Designing a minibinder for a bacterial pterin dehydratase

The target, a putative bacterial pterin-4-alpha-carbinolamine dehydratase: MTDLPEGWTREGEEITRAFRFADFSEAWGFMSRVALLAERADHHPDWRNVWNLVEIRLTTHDAQGLTPKDLALAAAINDLI

The starting design, an 85-residue minibinder: EKTLKEIFDEVSENMLKNILPFVKDDKKDEVIKEFFKMKDEVMKEIEENKIEEFSFELLQKYGWKLLDNEVKFFRKNRDKYLKPQ

Co-folded model of the target and the binder:
Amino acid sequence: MTDLPEGWTREGEEITRAFRFADFSEAWGFMSRVALLAERADHHPDWRNVWNLVEIRLTTHDAQGLTPKDLALAAAINDLI
Amino acid sequence: EKTLKEIFDEVSENMLKNILPFVKDDKKDEVIKEFFKMKDEVMKEIEENKIEEFSFELLQKYGWKLLDNEVKFFRKNRDKYLKPQ
């Protein structure tokens, strides 16, 4: 797991990326799409929203670190933008 | 100047627009109907709390409630409604 999807940064046992949108409504449209990607993958992010900002953090808690599931979901999220 | 309800309507409509491409073509009308039920639950809470003033904190609160309803719905019905990868 040495190569992270574009825009994602490793922070300890997590990878993170921040996404900024034109407004609150666009951020929430994005979050709705991410929620569905997570459900398909059965792998869910830790995330927060402040206005037009969405911060997403991925890790695999059972593994106490990163797994291919984290990288795959991060890449799928990148394809949404 | 828009009210909380008016802005929430706009946000929820955009959320639905973003959900539909993931939904099986023959299930889209049903998902639309179910989404409006989810939205109505949140709208009732806004109305019952007599919230007249807009704040972004309140908009976020109710946005999260609607997103949680979306997640719960699709978690229970994943294979029925969602297109495969």

The site lay mostly along a helical stretch of the target, running from F24, S25 and W28 past M31, S32 and L36 to the charged E39 and R40. Nearby strand and loop residues, including D42, W47, N49 and W51, completed it. The binder covered this surface with helices 1 and 3 and its C-terminal tail.

All structures and outcomes here are predictions from a model, and none was checked by experiment. Each step made one or more substitutions in the template, meaning the best binder design up to that point.

1. Q60->N shortened a helix 3 glutamine that rested against target F24 and hydrogen-bonded to the backbone and side chain of target N49. The substitution was predicted to impair binding and was dropped. The variant had no reliable bound pose, but the shorter amide may have reached its partners less easily in this template.

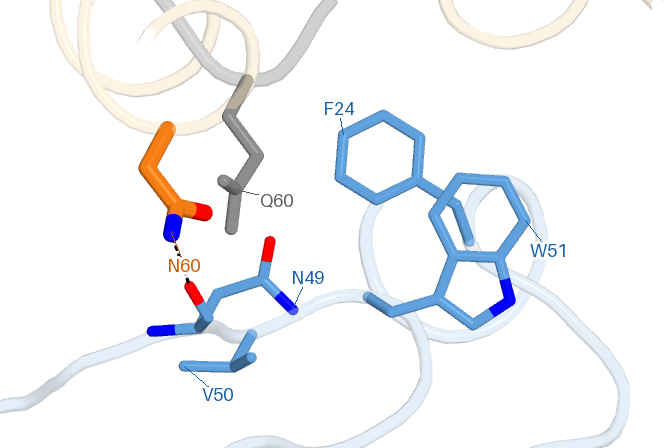
Binder Q60->N, with the old side chain in gray, the new one in orange and target F24, N49, V50 and W51 in blue. Dashes in these pictures mark polar contacts in a single prediction; some don't hold up in repeat predictions, and the text doesn't count them.

2. L59->F and V71->L enlarged two helix 3 residues: L59 lay against target F24, while V71 only grazed target A35 and E39. The modelled interface deteriorated, so the template stood. The new contacts were uncertain, and although crowding was plausible, neither substitution could be singled out.

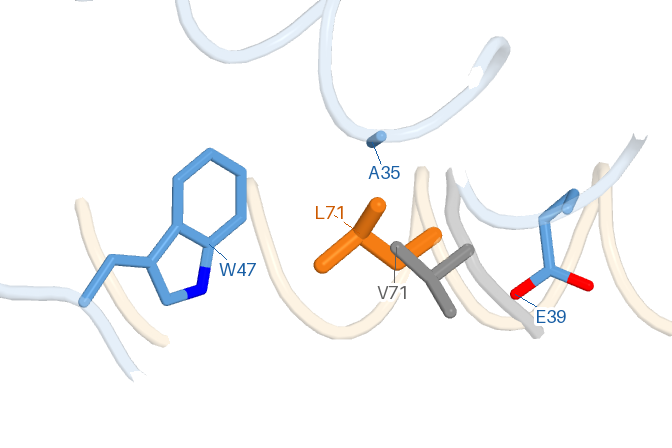
Binder V71->L, laid onto the template's pose near target A35, E39 and W47.

3. T3->S removed a methyl group from a loop residue near the binder's N-terminus that had no lasting contact with the target. Binding was predicted to be impaired, and threonine stayed. The variant could not be placed with confidence, and the contacts did not explain the result.

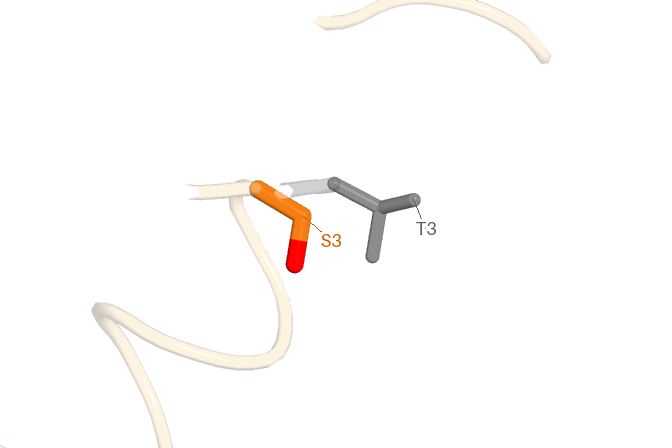
Binder T3->S, with no target residue close enough to draw.

4. N18->R in helix 1 came with F56->V in helix 3. N18 had sat against target G29 and R33, hydrogen-bonding to the latter, and F56 had touched target W51. The pair was predicted to impair binding and was discarded. No dependable pose emerged. Arginine may have been repelled by target R33, or valine may have covered too little of the tryptophan.

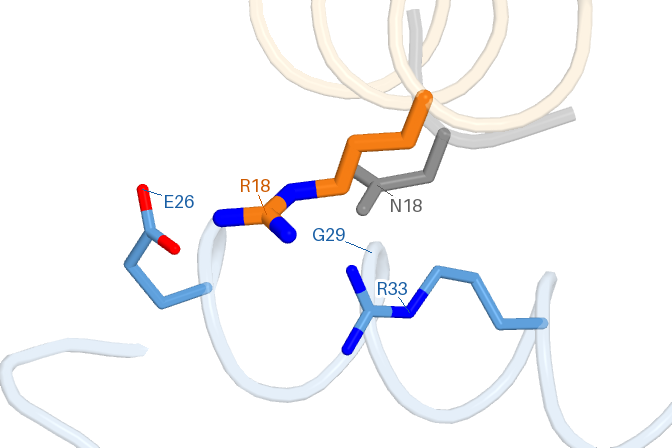
Binder N18->R, overlaid on the template's pose beside target E26, G29 and R33.

5. L59->Y put a phenol ring in place of the helix 3 leucine touching target F24. The modelled interface deteriorated, and leucine was retained. The ring's placement was unclear, but both aromatic replacements had now appeared in poorer designs, suggesting that a smaller aliphatic side chain fitted better.

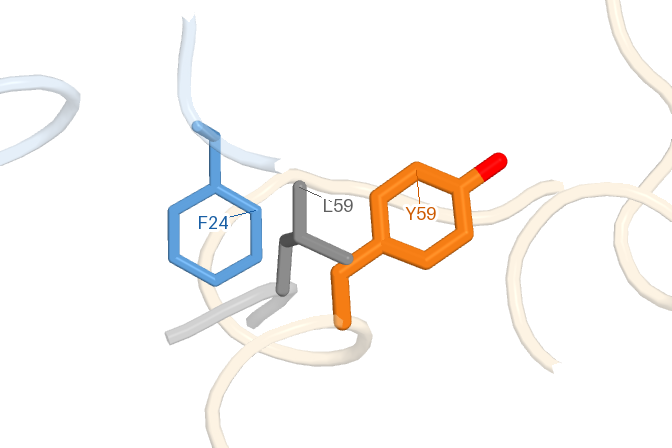
Binder L59->Y next to target F24.

6. G63->S and L67->V altered the middle of helix 3, where G63 just brushed target W28 and L67 nestled among target W28, M31 and W47. Together they were predicted to impair binding, leaving the template unchanged. With no trustworthy pose, the cause stayed open. One possibility was that valine, shorter than leucine and less suited to a helix, filled this hydrophobic patch poorly.

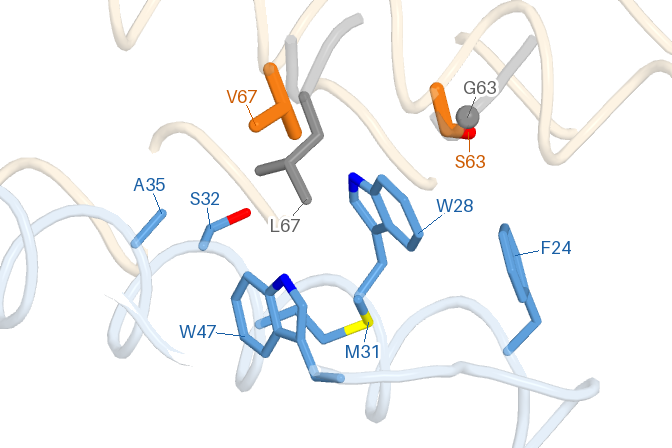
Binder L67->V and G63->S with target F24, W28, M31, S32, A35 and W47.

7. F22->W enlarged a helix 1 ring that lay against target R33, L36, L37 and R40. The modelled interface deteriorated, so the template kept phenylalanine. New contacts could not be assigned, but the indole may have been too broad for the space between the target's leucines and arginines.

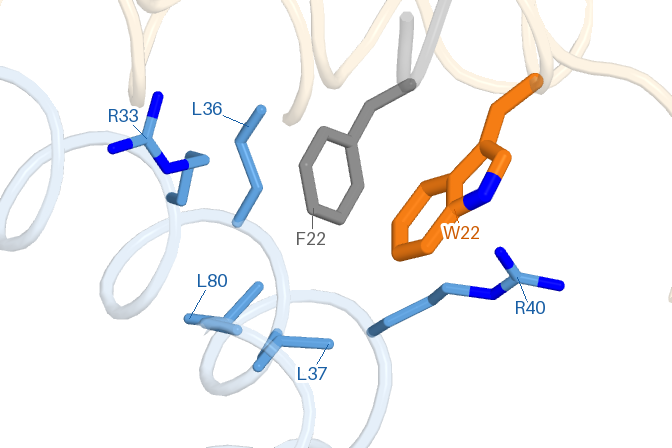
Binder F22->W among target R33, L36, L37, R40 and L80.

8. F22->Y added a hydroxyl to that same ring beside target L36, while R75->K replaced a helix 3 arginine that formed a salt bridge with target E39. This combination was predicted to impair binding and was set aside. Its pose was uncertain. The hydroxyl might have been hard to accommodate, or lysine might have kept the charge without matching arginine's reach and geometry.

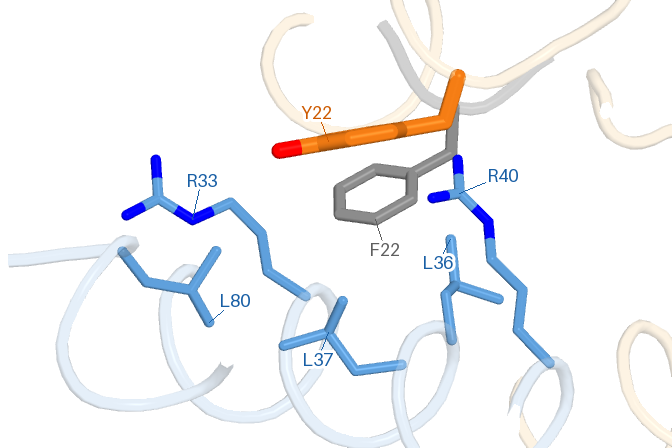
Binder F22->Y, laid onto the template's pose with target R33, L36, L37, R40 and L80.

9. N18->H placed an imidazole where the binder's asparagine touched target G29 and hydrogen-bonded to target R33. The modelled interface deteriorated, and the template held. No clear pose was found. Because a helical glycine lets a neighboring helix come close, histidine, like arginine, may have been too large opposite target G29.

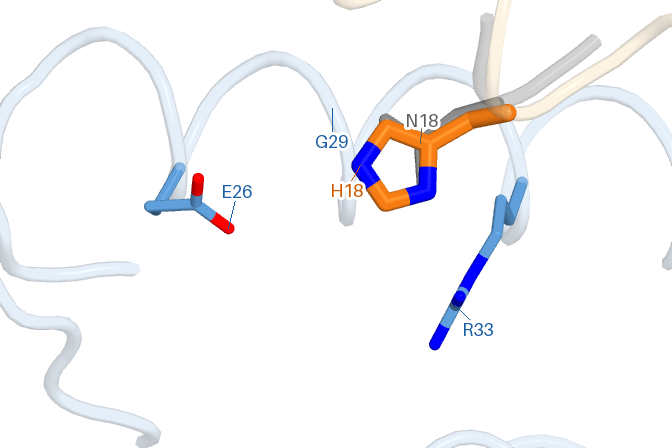
Binder N18->H, superimposed on the template's pose near target E26, G29 and R33.

10. F22->Y was made alone, at the ring contacting target R33, L36, L37 and R40. It was predicted to impair binding and was not kept, so tyrosine was unfavorable even without R75->K. The pose was again unreliable. A likely cost was burying a hydroxyl without a good hydrogen-bond partner in an already snug space.

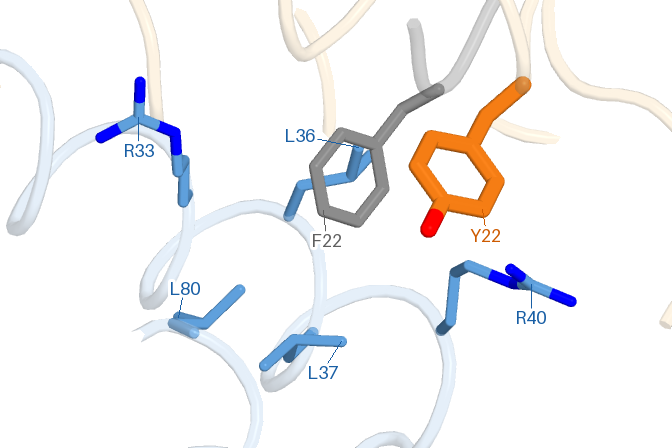
Binder F22->Y surrounded by target R33, L36, L37, R40 and L80.

11. N14->I was paired with Q60->N. In helix 1, N14 had hydrogen-bonded to the backbone of target S25, while Q60 had engaged target F24 and N49. The modelled interface deteriorated, and both were reverted. The variant's contacts were unresolved, so the loss could have reflected isoleucine's bulk, the shorter amide, or both.

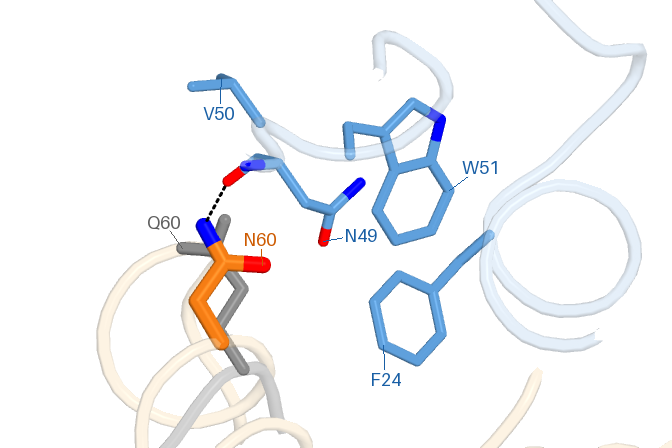
Binder Q60->N facing target F24, N49, V50 and W51.

12. V11->I enlarged a helix 1 residue tucked against target F24, S25 and W28, and F56->E put an acid in place of the ring touching target W51. Binding was predicted to be impaired, so the starting design remained the template. There was no convincing pose to inspect. A charge against tryptophan seemed costly, though crowding by isoleucine could not be excluded.

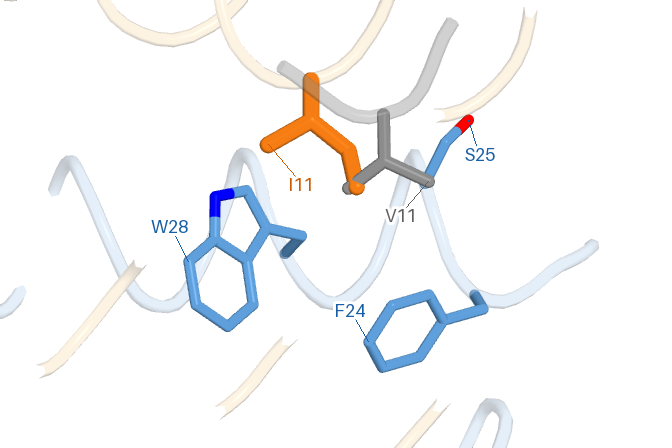
Binder V11->I beside target F24, S25 and W28.

13. N14->V exchanged the asparagine bonded to the backbone of target S25 for a small nonpolar residue. This was predicted to improve binding, and the variant became the template. Valine gave up the hydrogen bond and rested against target S25 instead. A compact contact was probably worth more than a polar bond competing with water. Isoleucine, never tried alone here, could not be compared directly.

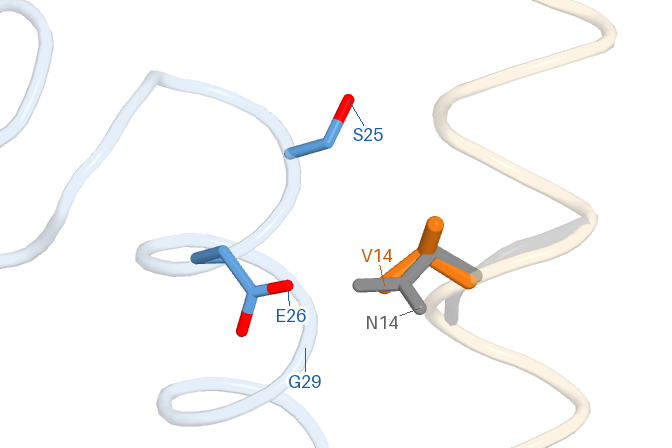
Binder N14->V with target S25, E26 and G29.

14. L82->A trimmed a leucine in the binder's tail that leaned on target L36. The modelled interface deteriorated sharply, and leucine stayed. The variant had no well-defined pose. Binder I19, F22 and F74 also surrounded target L36, so L82 may have closed off a hydrophobic cluster and anchored the tail in a way that alanine could not.

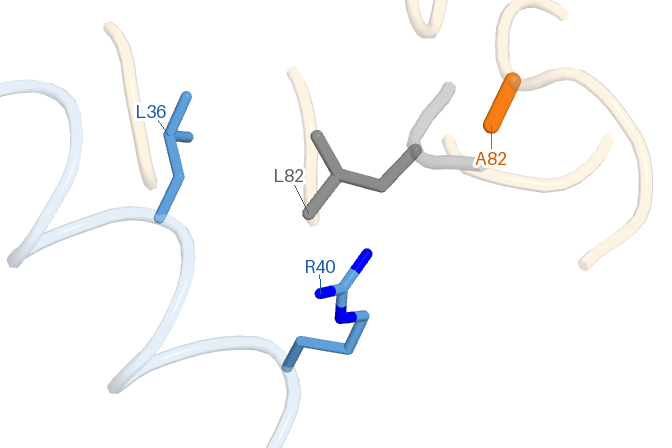
Binder L82->A near target L36 and R40.

15. G63->S, now by itself, added a side chain where helix 3 had only skimmed target W28. The modelled interface improved, and S63 joined V14 in the template. Serine contacted target F24 and W28, and binder L82 picked up a contact with target R40. Serine probably filled a small gap and may have steadied the helix. This cast suspicion on L67->V in step 6, although that template had lacked V14.

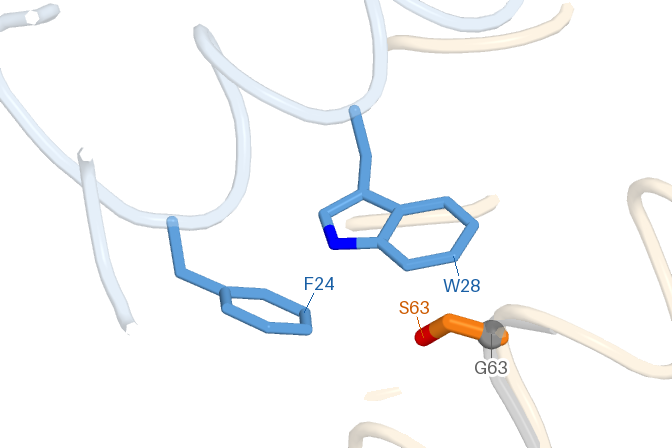
Binder G63->S alongside target F24 and W28.

16. M15->E introduced a carboxylate where a helix 1 methionine lay against target W28. The substitution was predicted to impair binding severely and was rejected. No reliable contacts could be read, but stripping water from a charged group to press it against an aromatic surface was a likely penalty.

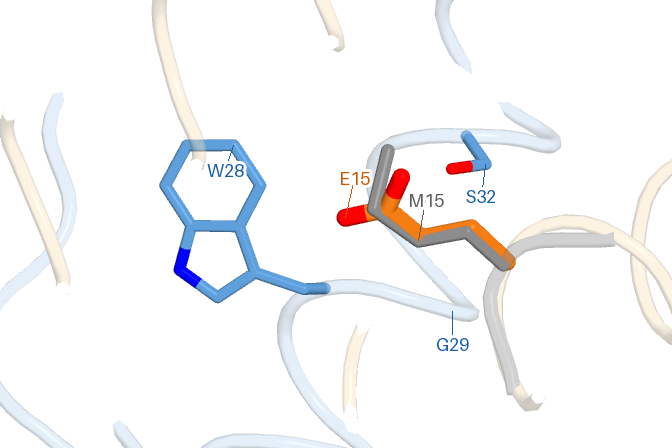
Binder M15->E, laid onto the template's pose by target W28, G29 and S32.

17. N18->S and Q60->N shortened two polar side chains. N18 had touched target G29 and R33, with a hydrogen bond to R33, and Q60 had bonded to the backbone and side chain of target N49. The pair was predicted to improve binding and was carried forward. S18 still touched G29 and R33 but lost the hydrogen bond, and N60 bonded only to the side chain of N49. Elsewhere, binder I19 and L67 gained contact with target S32, and binder F54 with target W51. Shorter side chains may have let the helices settle closer. Since Q60->N had been unfavorable in step 1, its effect may have depended on S18, V14 or S63, or the gain may have come despite it.

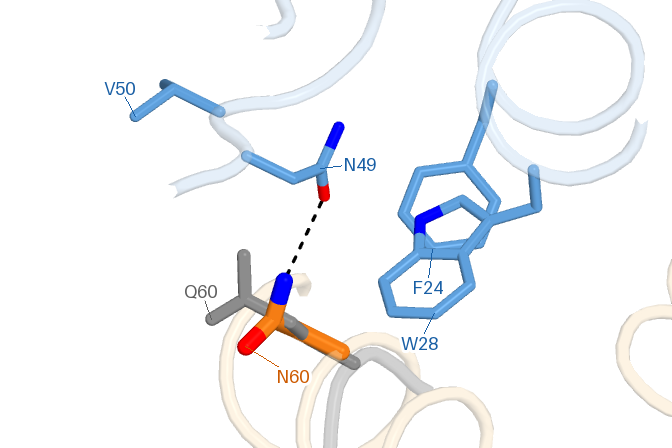
Binder Q60->N with target F24, W28, N49 and V50.

The best design came from step 17 and carried N14->V, N18->S, Q60->N and G63->S. Its interface was modelled with confidence, and it was predicted to bind far better than the starting design.

The final sequence: EKTLKEIFDEVSEVMLKSILPFVKDDKKDEVIKEFFKMKDEVMKEIEENKIEEFSFELLNKYSWKLLDNEVKFFRKNRDKYLKPQ

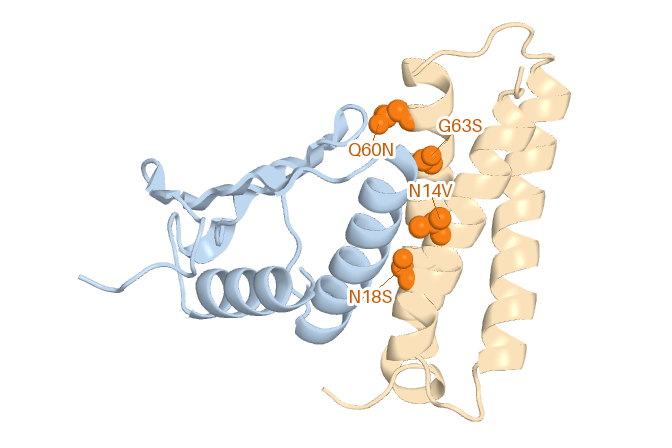
The whole final complex, with the target in pale blue, the binder in pale orange and the side chains that differ from the start as orange spheres.

The predictions favored a close, largely nonpolar fit over target F24, W28, M31 and W47, supplied by binder V11, M15, L59, W64 and L67, with a small serine at 63. Binder F54 and F56 covered target W51, while binder I19, F22, F74 and L82 enclosed target L36. Compact residues suited the places where helix 1 passed target S25 and G29: valine at 14 and, in combination with N60, serine at 18.

Polar contacts bordered these patches. Binder N60 hydrogen-bonded to target N49, binder E70 to target S32, and the backbone of binder K83 to target R40. Binder R75 and R78 formed salt bridges with target E39, and R78 also reached target D42. Most of these were never varied alone, so their importance was inferred from the structure.

The predictions weighed most heavily against an acid at binder position 15 and against cutting back the leucine at 82. They also disfavored tyrosine or tryptophan at 22, tyrosine at 59 and larger residues at 18. Overall, they favored keeping the hydrophobic anchors intact and adjusting the fit around them with small side chains.